# Reading a ferredoxin-domain surface through its designed binder

## The surface and the starting contacts

The target is a bacterial (2Fe-2S) ferredoxin domain-containing protein. The binder covers a patch made from one long helix, part of a second helix, and a neighboring strand. Much of the patch is greasy, with leucines, an alanine and a phenylalanine on the helices and a valine and isoleucines on the strand. Arginines and glutamates sit around and between them. The binder is a minibinder of 88 residues that answers with its own first and last helices and its fourth strand.

Target sequence: MDKIKSIEELRKLRETAQSFLKARQGEAKVKIYISMGTVGIAAGARDVLLAILDELQKRNFTDVQIIERGSMGLDIEEPVVAVERDGVKVYYGHVTPEMAREIVASHVINGQIVSDWVIAKE

Starting binder sequence: SEEEKIIQALAVVGEYAASVFLGVDPSDPDFDVDLEPESEDELEFDLEGYRFEIERKDSGVFLAYVRDEDGDITIFPFKEDELLELLQ

Structure prediction before any mutation:
Amino acid sequence: MDKIKSIEELRKLRETAQSFLKARQGEAKVKIYISMGTVGIAAGARDVLLAILDELQKRNFTDVQIIERGSMGLDIEEPVVAVERDGVKVYYGHVTPEMAREIVASHVINGQIVSDWVIAKE
Amino acid sequence: SEEEKIIQALAVVGEYAASVFLGVDPSDPDFDVDLEPESEDELEFDLEGYRFEIERKDSGVFLAYVRDEDGDITIFPFKEDELLELLQ
Repeated sequence: MDKIKSIEELRKLRETAQSFLKARQGEAKVKIYISMGTVGIAAGARDVLLAILDELQKRNFTDVQIIERGSMGLDIEEPVVAVERDGVKVYYGHVTPEMAREIVASHVINGQIVSDWVIAKE
Repeated sequence: SEEEKIIQALAVVGEYAASVFLGVDPSDPDFDVDLEPESEDELEFDLEGYRFEIERKDSGVFLAYVRDEDGDITIFPFKEDELLELLQ
């Protein structure tokens, strides 16, 4: 079995994990929230999530966390995506997969809010 | 081997995700989650009420999924090349 089980291999793995964690210590630069409750899923939030993940991968952007959660209180606007960076949380409504890719490119990666689609800010 | 390094990378991602969600200092010598990935493609485990899943994507990214007790899922992407370089 090529599984990592020896004491020495576990210590090396832990040392590697510690180095990785030190390099990535702290919260991600950007958080992306997606309402994945019953209303959001029925409105197409799953396809929106897939578009977000695909666009992040294509642009090689990993300083991000994506949070699938229940309703954010904006059910009539779903699919709802929120982007939190630079101390501001911006909510986008009626998000399609194509809009999600633009939000990733413009706001998530480059910090430029897509004003036309904003439905709320905190 | 490259396969062994990929399996090690899955374990590193799993340990990172666990340390973040358990609030544990990763340098603590007592922190050891003893992860044993059985494939190059995925690792799954439960720890302290959280469900962890790490998935290797064809695009050169690992995705770590952590489901909490409320059912919310946090997704952490990692660049495969960065992890493999650390394991050399």

All structures and binding effects described here are computed predictions; none has been measured.

In the starting model, the binder's helix 1 places Val12 on the target's Ala17 and Tyr16 on the target's Leu21. Its strand 4 runs along the target's strand, where Ile73 and Ile75 form backbone-to-backbone hydrogen bonds with target Glu68 and Ile66. Pro77, further along, reaches target Arg24 through its backbone, and Leu86 in helix 2 rests on target Phe20. Each mutant below is built on the best design so far, and its mutations are kept only if binding is predicted to improve.

## Helix 1 and the loop beyond it

The first mutant combines glutamate 15 to isoleucine with proline 26 to serine. Glu15, on helix 1, makes only slight contact with target Arg14, and Pro26, in a loop, only grazes target Gln18. Glutamate 15 to isoleucine plus proline 26 to serine, and predicted binding to the target: the direction is upward. Both mutations are carried forward. Ile15 now lies against target Leu13, Arg14 and Ala17, while Ser26 forms a backbone hydrogen bond to Arg14 and another hydrogen bond to Gln18. A nonpolar side chain probably suits Leu13 and Ala17 better than a charged one, but the pair cannot be separated.

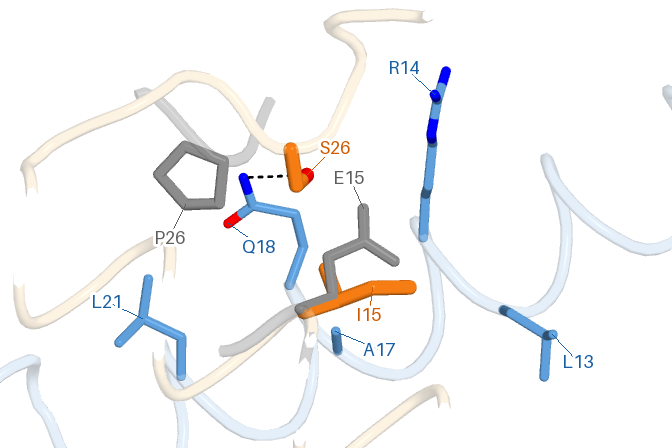
Close-up of glutamate 15 to isoleucine and proline 26 to serine, with the old side chains gray, the new ones orange, and target residues Leu13, Arg14, Ala17, Gln18 and Leu21 blue. Only one of the repeated predictions is pictured each time, with dashes for its possible hydrogen bonds; the text goes by what most predictions agree on, which may be fewer bonds.

Next come serine 27 to tryptophan and glutamate 82 to glutamine. Ser27 has no lasting contact with the target, whereas Glu82, on helix 2, lies against target Phe20. Together, these mutations within the binding region are predicted to have a neutral influence on binding, so neither is kept. Trp27 gains packing and a backbone hydrogen bond at target Arg14, and Gln82 stays on Phe20. Elsewhere, Pro77 loses its backbone hydrogen bond to target Arg24, which may offset the gain.

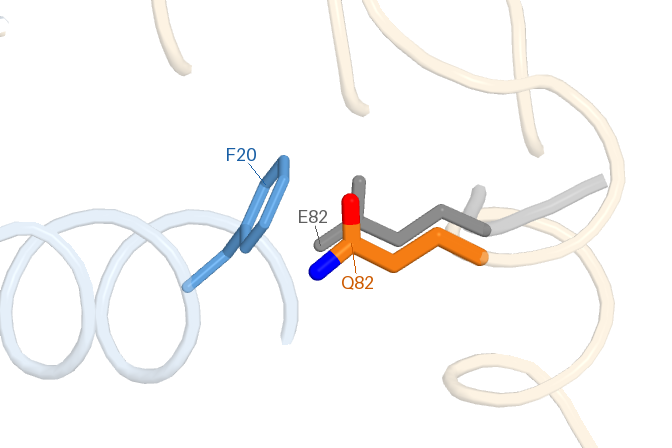
Close-up of glutamate 82 to glutamine beside target Phe20.

## Strand 4 and the ring of Phe20

The following mutant carries four mutations: serine 19 to histidine, isoleucine 73 to valine, proline 77 to leucine and leucine 83 to isoleucine. Ser19 lightly touches target Leu21. Ile73 packs against target Glu68 and shares a backbone-to-backbone hydrogen bond with it. Pro77 contacts target Thr62 and Val64 and holds Arg24 through its backbone, and Leu83 rests on Phe20. For this variant, the interface with the target is predicted to bind better, and all four mutations are carried forward. His19 now packs on Leu21, and Leu77 keeps its backbone hydrogen bond while contacting Leu56 and Thr62. Val73 and Ile83 preserve the earlier contacts, and Glu82 gains a salt bridge with Arg24. Leucine's nonpolar match to Leu56 may contribute, though no single mutation can be credited.

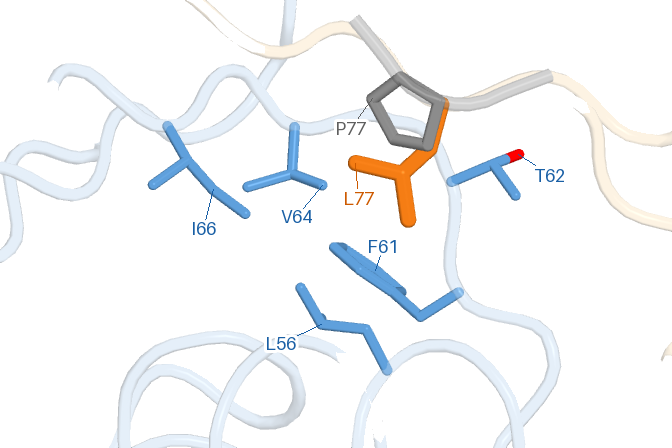
Close-up of proline 77 to leucine, with target residues Leu56, Phe61, Thr62, Val64 and Ile66.

Valine 12 to tyrosine is then paired with tyrosine 65 to tryptophan. Val12 packs against target Leu13, Thr16 and Ala17; Tyr65, on strand 3, has slight contact with target Leu53. With both mutations in place, binding is predicted to be about the same as for the best design so far, and they are set aside. Tyr12 gives up Leu13 but reaches Phe20, and Trp65 covers Leu49 and Leu53. Meanwhile Glu82 loses both Phe20 and its salt bridge with Arg24, so the new aromatic contacts may simply be balanced by losses.

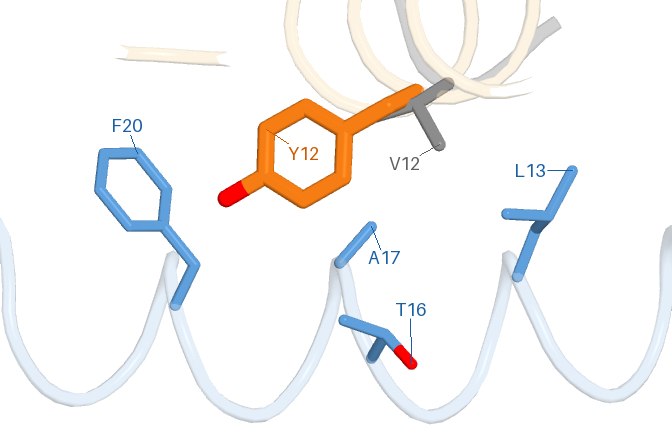
Close-up of valine 12 to tyrosine, with target residues Leu13, Thr16, Ala17 and Phe20.

Another pair joins serine 26 to proline with lysine 79 to aspartate. Ser26 packs on target Arg14 and forms a backbone hydrogen bond to it, while Lys79, on strand 4, packs on target Asn60 and Thr62. Serine 26 to proline plus lysine 79 to aspartate, and predicted binding: no clear direction. The best design so far stands. Pro26 keeps only slight contact with Arg14 and Gln18, and Asp79 only slight contact with Asn60 and Thr62. The contacts do not explain why these losses carry no visible cost.

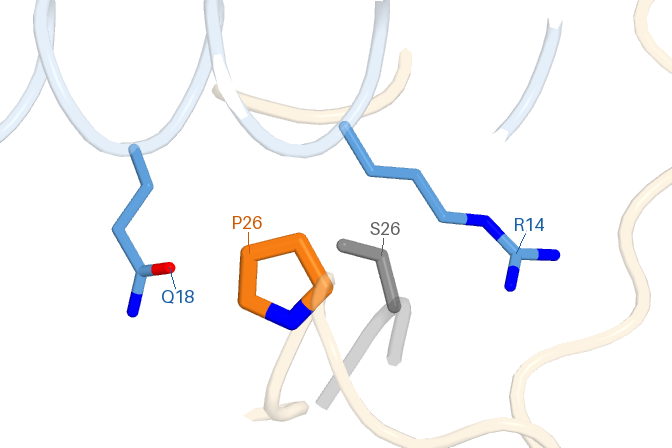
Close-up of serine 26 to proline, with target residues Arg14 and Gln18.

Glutamine 8 to serine comes with leucine 86 to isoleucine. Gln8, near the start of helix 1, packs on target Leu13, and Leu86 packs on target Thr16 and Phe20. Within the binding region, this pair is predicted to have a neutral influence on binding, and it is not kept. Ser8 only skims Leu13, but Ile86 holds both of its predecessor's contacts. That is plausible for two nonpolar side chains of equal size.

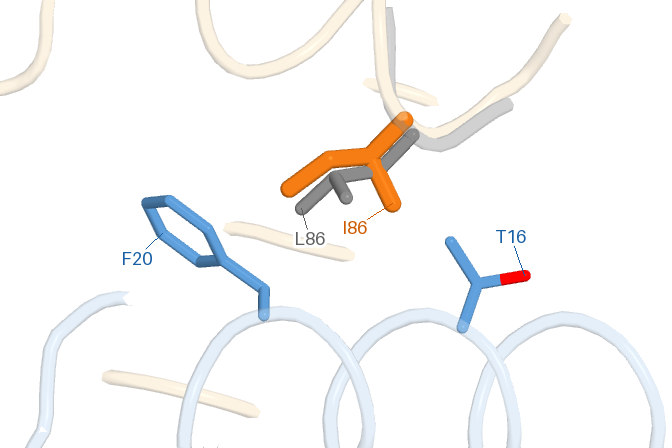
Close-up of leucine 86 to isoleucine, with target residues Thr16 and Phe20.

## The greasy strip under strand 4

Here four mutations arrive together: valine 61 to alanine, valine 73 to leucine, leucine 77 to valine and glutamate 82 to proline. Val61 has slight contact with target Asn60 and Thr62. Val73 holds target Glu68 through packing and backbone hydrogen bonding. Leu77 packs on target Leu56 and Thr62 with a backbone hydrogen bond to Arg24, and Glu82 contacts Phe20 and forms a salt bridge with Arg24. For this variant, the interface is predicted to bind far worse, and the mutations are dropped. Val77 shifts to backbone-to-backbone hydrogen bonds with target Asp63 and Val64, leaving its former partners. Pro82 has no steady contact, Ala61 merely grazes Gln57, and Leu73 retains the Glu68 contacts. Valine's smaller nonpolar side chain may be part of the problem, but the four effects are entangled.

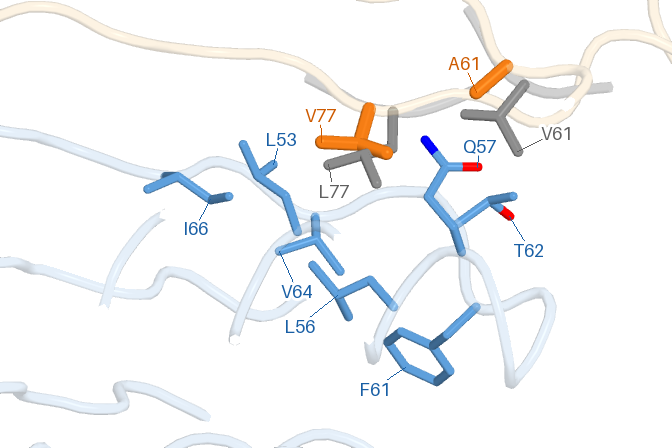
Close-up of leucine 77 to valine and valine 61 to alanine, with target residues Leu53, Leu56, Gln57, Phe61, Thr62, Val64 and Ile66.

The next set is glutamine 8 to leucine, serine 27 to glutamate, glutamate 36 to lysine and isoleucine 75 to valine. Gln8 packs on target Leu13, Ser27 brushes target Arg14, and Glu36 brushes target Lys3 and Ile4. Ile75 packs on target Leu53 and Ile66 and shares backbone hydrogen bonding with Ile66. With these mutations in place, binding is predicted to be weaker than for the best design so far, which remains unchanged. Leu8 stays on Leu13, while Glu27 and Lys36 have no steady partner. Val75 keeps Ile66 but loses Leu53, perhaps because valine is smaller; how much that matters within the group is unknown.

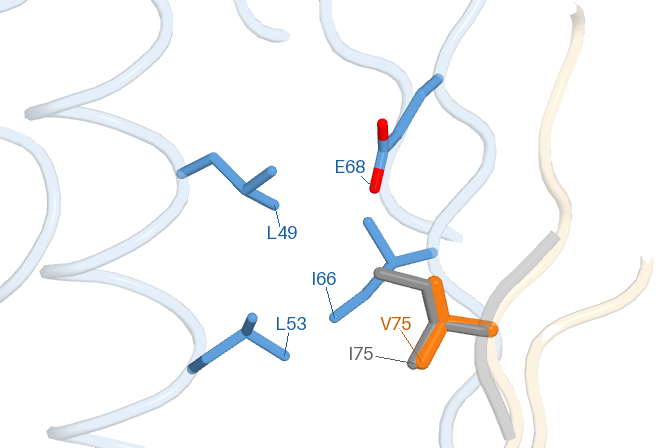
Close-up of isoleucine 75 to valine, with target residues Leu49, Leu53, Ile66 and Glu68.

## The outer loop and the helical face

Glutamate 36 to leucine is a single mutation in a loop, replacing a side chain that makes slight contact with target Lys3 and Ile4. Glutamate 36 to leucine and predicted binding to the target: no direction either way, so glutamate stays. Leu36 packs on target Met1, Asp2 and Lys3. Two of those three residues are charged, which may be why a nonpolar side chain gains little there.

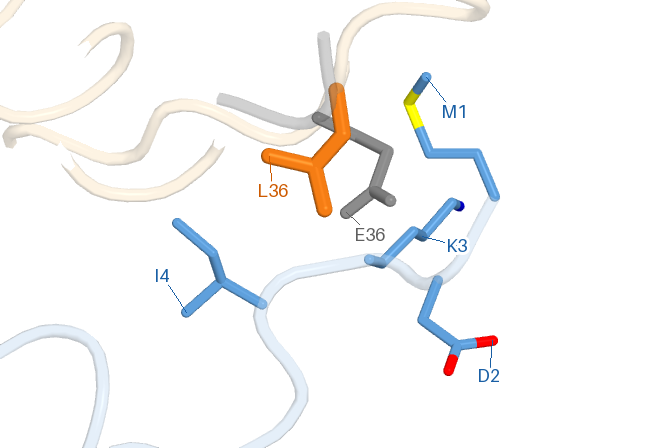
Close-up of glutamate 36 to leucine, with target residues Met1, Asp2, Lys3 and Ile4.

A further mutant holds alanine 11 to aspartate, valine 12 to leucine, valine 61 to serine and leucine 77 to phenylalanine. Ala11 lightly touches target Leu13; Val12 packs on Leu13, Thr16 and Ala17. Val61 grazes Asn60 and Thr62, and Leu77 has its contacts with Leu56, Thr62 and the Arg24 hydrogen bond. Together, these mutations are predicted to disfavor binding strongly, and none is kept. Phe77 packs on Leu56, Gln57 and Thr62 but loses the backbone hydrogen bond to Arg24. Leu12 no longer reaches Leu13, Ser61 only grazes Gln57, and Asp11 sits lightly against Leu13. A charge beside that leucine is likely unfavorable, though its share of the loss cannot be isolated.

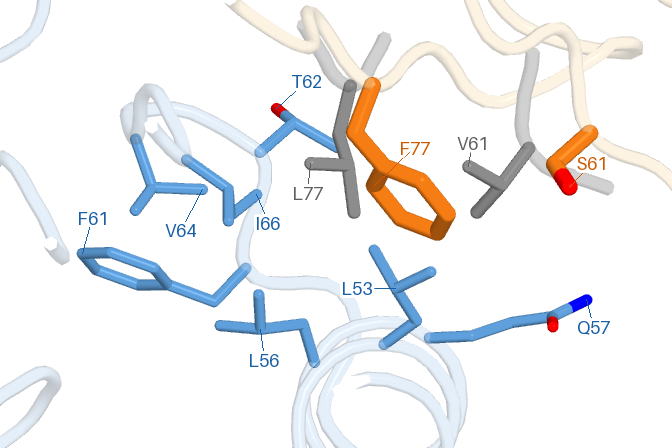
Close-up of leucine 77 to phenylalanine and valine 61 to serine, with target residues Leu53, Leu56, Gln57, Phe61, Thr62, Val64 and Ile66.

Leucine 63 to threonine is tested with leucine 86 to isoleucine. Leu63, on strand 3, has no steady target contact, and Leu86 again covers Thr16 and Phe20. For this variant, the interface is predicted to bind worse, and both residues revert to leucine. Thr63 forms a hydrogen bond to target Gln57, but Ser59 loses its own to the same residue, and Ile75 loses Leu53. Ile86 keeps its contacts, as it did in the earlier, neutral pair. Suspicion therefore leans toward threonine 63, without proof.

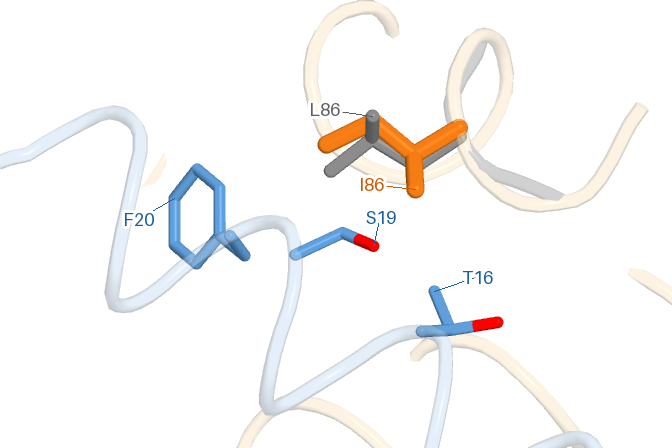
Close-up of leucine 86 to isoleucine, with target residues Thr16, Ser19 and Phe20.

## Around Arg24

Phenylalanine 78 to leucine stands alone. Phe78, on strand 4, packs on target Phe20 and Arg24. With leucine 78 in place, binding is predicted to be stronger than for the best design so far, and the mutation is carried forward. Leu78 retains Phe20 but not Arg24. Tyr16 gains a hydrogen bond to Arg24, while Glu82 loses its salt bridge there. The smaller side chain may leave Arg24 more available to Tyr16.

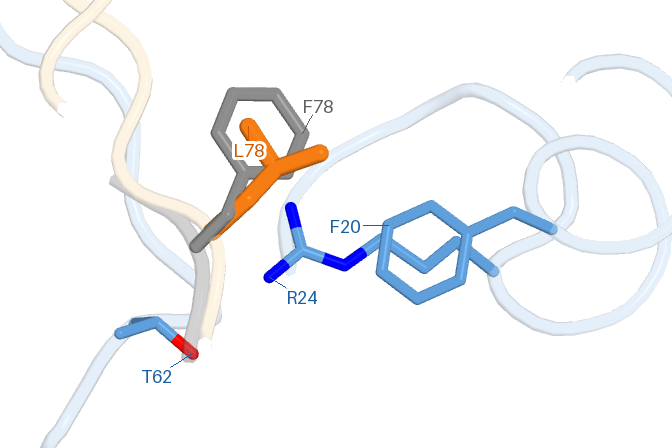
Close-up of phenylalanine 78 to leucine, with target residues Phe20, Arg24 and Thr62.

Histidine 19 to alanine now joins valine 73 to isoleucine. His19 packs on target Leu21, and Val73 has its packing and backbone contacts with Glu68. Histidine 19 to alanine plus valine 73 to isoleucine, and predicted binding: direction, none. Histidine and valine stay. Ala19 has no steady contact, whereas Ile73 keeps those of valine. Ser26 gains hydrogen bonds around target Arg14 and Gln18, which may compensate for the lost histidine contact.

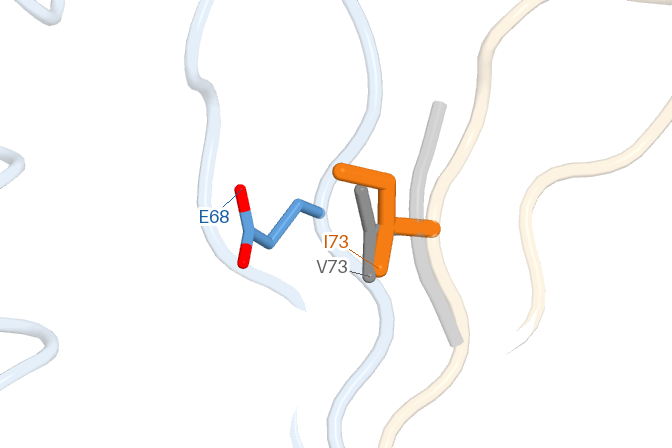
Close-up of valine 73 to isoleucine beside target Glu68.

The next four mutations are tyrosine 16 to arginine, leucine 35 to tyrosine, aspartate 72 to serine and leucine 86 to phenylalanine. Tyr16 packs on target Phe20, Leu21 and Arg24, with a hydrogen bond to Arg24. Leu35 grazes target Leu10, Asp72 packs on target Arg69, and Leu86 contacts Thr16 and Phe20. In the binding region, this combination is predicted to disfavor binding by a large margin, and it is rejected. Arg16 keeps Phe20 and Leu21 but brings a like charge close to Arg24, a probable source of repulsion. Tyr35 has no steady contact, and Ser72 only grazes Glu68 and Arg69. Phe86 spreads over Thr16, Ser19, Phe20 and Ala23, so the group's loss is not a simple loss of contact.

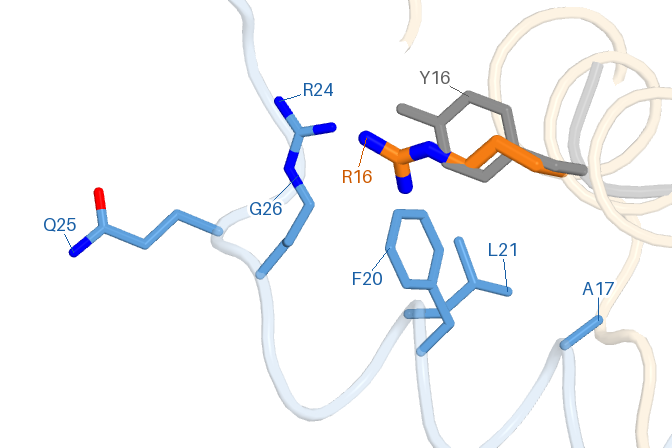
Close-up of tyrosine 16 to arginine, with target residues Ala17, Phe20, Leu21, Arg24, Gln25 and Gly26.

## The far end of strand 4

Histidine 19 to leucine, leucine 35 to methionine, phenylalanine 76 to tyrosine and lysine 79 to tryptophan form another group. His19 packs on target Leu21, Leu35 touches Leu10 slightly, Phe76 packs on Gln65, and Lys79 packs on Asn60 and Thr62. For this variant, the interface is predicted to bind far worse, and the best design so far is retained. Leu19 moves to target Ala17 and Gln18, Met35 finds no steady contact, and Tyr76 stays on Gln65. Trp79 keeps both neighbors and adds a hydrogen bond to Thr62. Ile75 loses Leu53, but the contacts do not account for so large a drop.

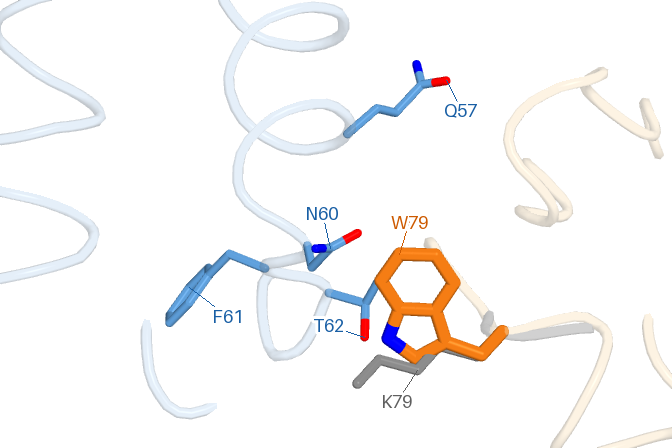
Close-up of lysine 79 to tryptophan, with target residues Gln57, Asn60, Phe61 and Thr62.

Leucine 77 to tyrosine is paired with glutamate 82 to asparagine. Leu77 packs on target Leu56 and Thr62 and has its backbone hydrogen bond to Arg24; Glu82 now only grazes Phe20. With the pair in place, binding is predicted to be much weaker than for the best design so far, and neither mutation is kept. Tyr77 contacts Leu56, Gln57, Phe61 and Thr62, and its side chain hydrogen-bonds to the backbone of Gln57. The hydrogen bond to Arg24 is gone, and Asn82 makes only slight contacts. Tyrosine's bulk and polarity may fit this greasy strip poorly.

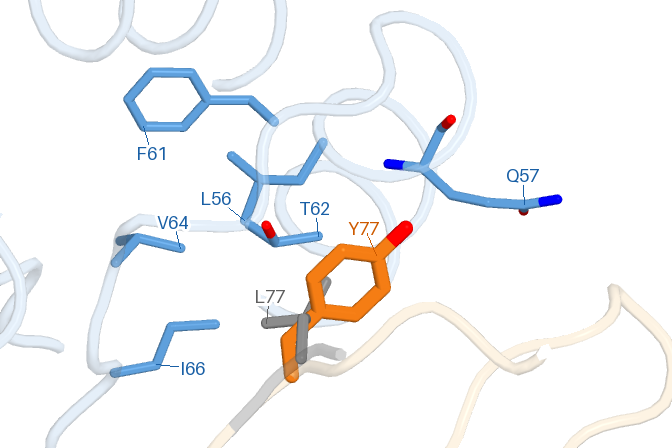
Close-up of leucine 77 to tyrosine, with target residues Leu56, Gln57, Phe61, Thr62, Val64 and Ile66.

Leucine 77 to phenylalanine is then tried alone, replacing the same Leu56, Thr62 and Arg24 contacts. Leucine 77 to phenylalanine and predicted binding to the target: downward. Leucine stays. Phe77 keeps the backbone hydrogen bond and packs more widely, on target Leu53, Leu56, Thr62, Val64 and Ile66. More contact does not mean better predicted binding here, and the larger ring may be harder to accommodate.

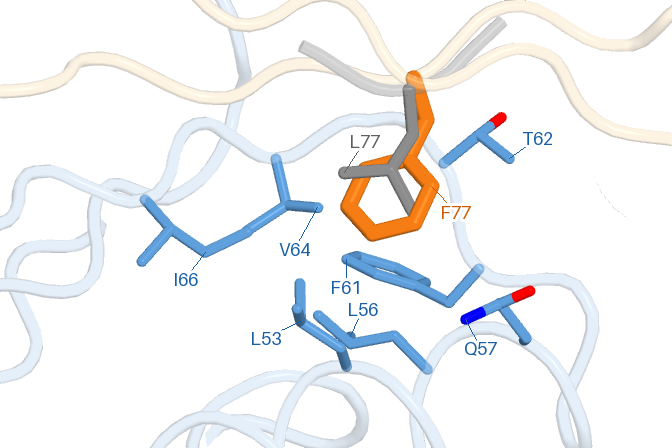
Close-up of leucine 77 to phenylalanine, with target residues Leu53, Leu56, Gln57, Phe61, Thr62, Val64 and Ile66.

## Back to helix 1, and out to strand 1

Valine 12 to methionine accompanies valine 73 to glycine. Val12 packs on target Leu13, Thr16 and Ala17, and Val73 on Glu68 with its backbone hydrogen bonding. Together, these mutations are predicted to have a neutral influence on binding, and both valines remain. Met12 exchanges Leu13 for Phe20. Gly73 keeps the backbone link to Glu68 and adds a backbone hydrogen bond to Arg69, suggesting that this position relies more on its backbone than its side chain.

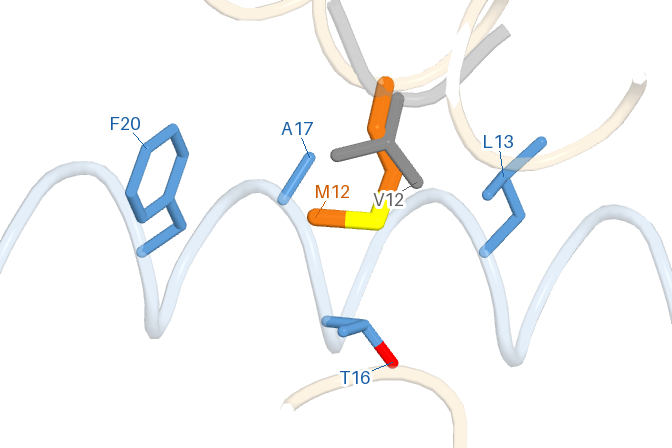
Close-up of valine 12 to methionine, with target residues Leu13, Thr16, Ala17 and Phe20.

Leucine 43 to lysine changes a strand 1 residue with no steady target contact. With lysine 43 in place, binding is predicted to be about the same as for the best design so far, and leucine is retained. Lys43 also lacks a steady contact. Tyr16 loses its contacts with target Arg24 in this model, yet the prediction hardly moves, which the contacts leave unexplained.

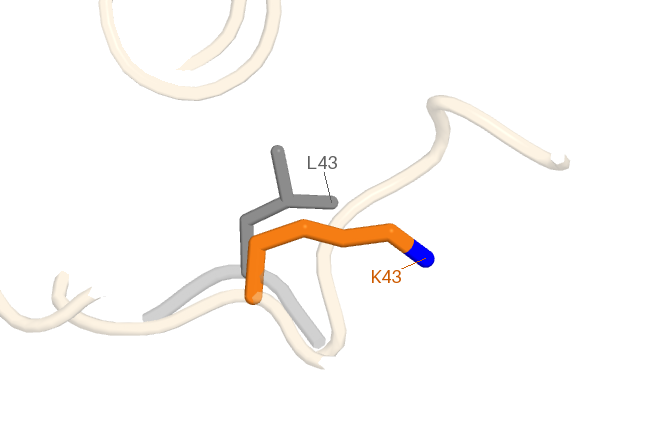
Close-up of leucine 43 to lysine, where no target residue is close enough to be drawn.

## The assembled design

The overall best is the design that gained leucine 78. It also carries isoleucine 15, serine 26, histidine 19, valine 73, leucine 77 and isoleucine 83, and is predicted to bind far better than the starting design.

Final binder sequence: SEEEKIIQALAVVGIYAAHVFLGVDSSDPDFDVDLEPESEDELEFDLEGYRFEIERKDSGVFLAYVRDEDGDVTIFLLKEDEILELLQ

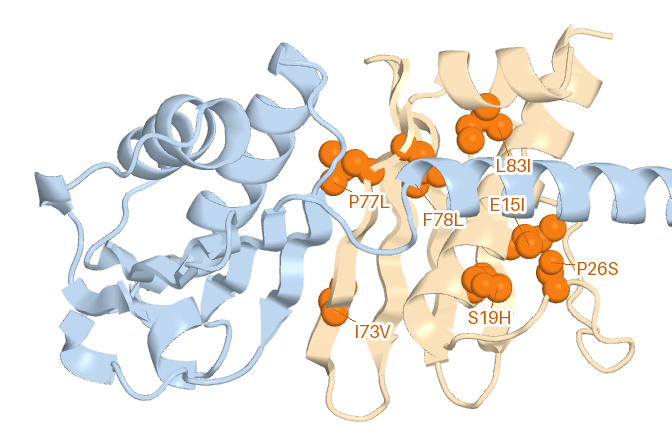
The whole final complex, with the target pale blue, the binder pale orange, and the side chains that differ from the start shown as orange spheres.

## What this target wants from a binder

The predictions favor a nonpolar helix 1 face against target Leu13, Thr16 and Ala17. Isoleucine at position 15 belongs to an improved pair. Position 12 accepts valine, and tyrosine or methionine appears in neutral pairs; leucine there was seen only in a much weaker group. At position 16, tyrosine meets target Phe20, Leu21 and Arg24, and a positive charge so near Arg24 is best avoided.

On strand 4, position 77 is the most telling. Leucine is favored: phenylalanine alone is predicted to weaken binding, and tyrosine and valine occur only in much weaker combinations. At position 78, leucine is favored over phenylalanine, a result isolated by a single mutation. Isoleucine 75 is worth keeping for its reach to Leu53 and Ile66, though valine was tested only within a group. Position 73 seems to need its backbone contact with Glu68 more than any particular side chain, since isoleucine, valine and glycine all appear in neutral or improved mutants.

On helix 2, position 86 calls for a medium-sized nonpolar side chain over Thr16 and Phe20. Leucine is the safe choice, isoleucine probably serves, and phenylalanine is doubtful. Positions 36 and 43 offer little: single mutations there leave predicted binding about the same. The broader lesson is to match size and charge to each site rather than count contacts, because a larger side chain can touch more of this target and still be predicted to bind it less well.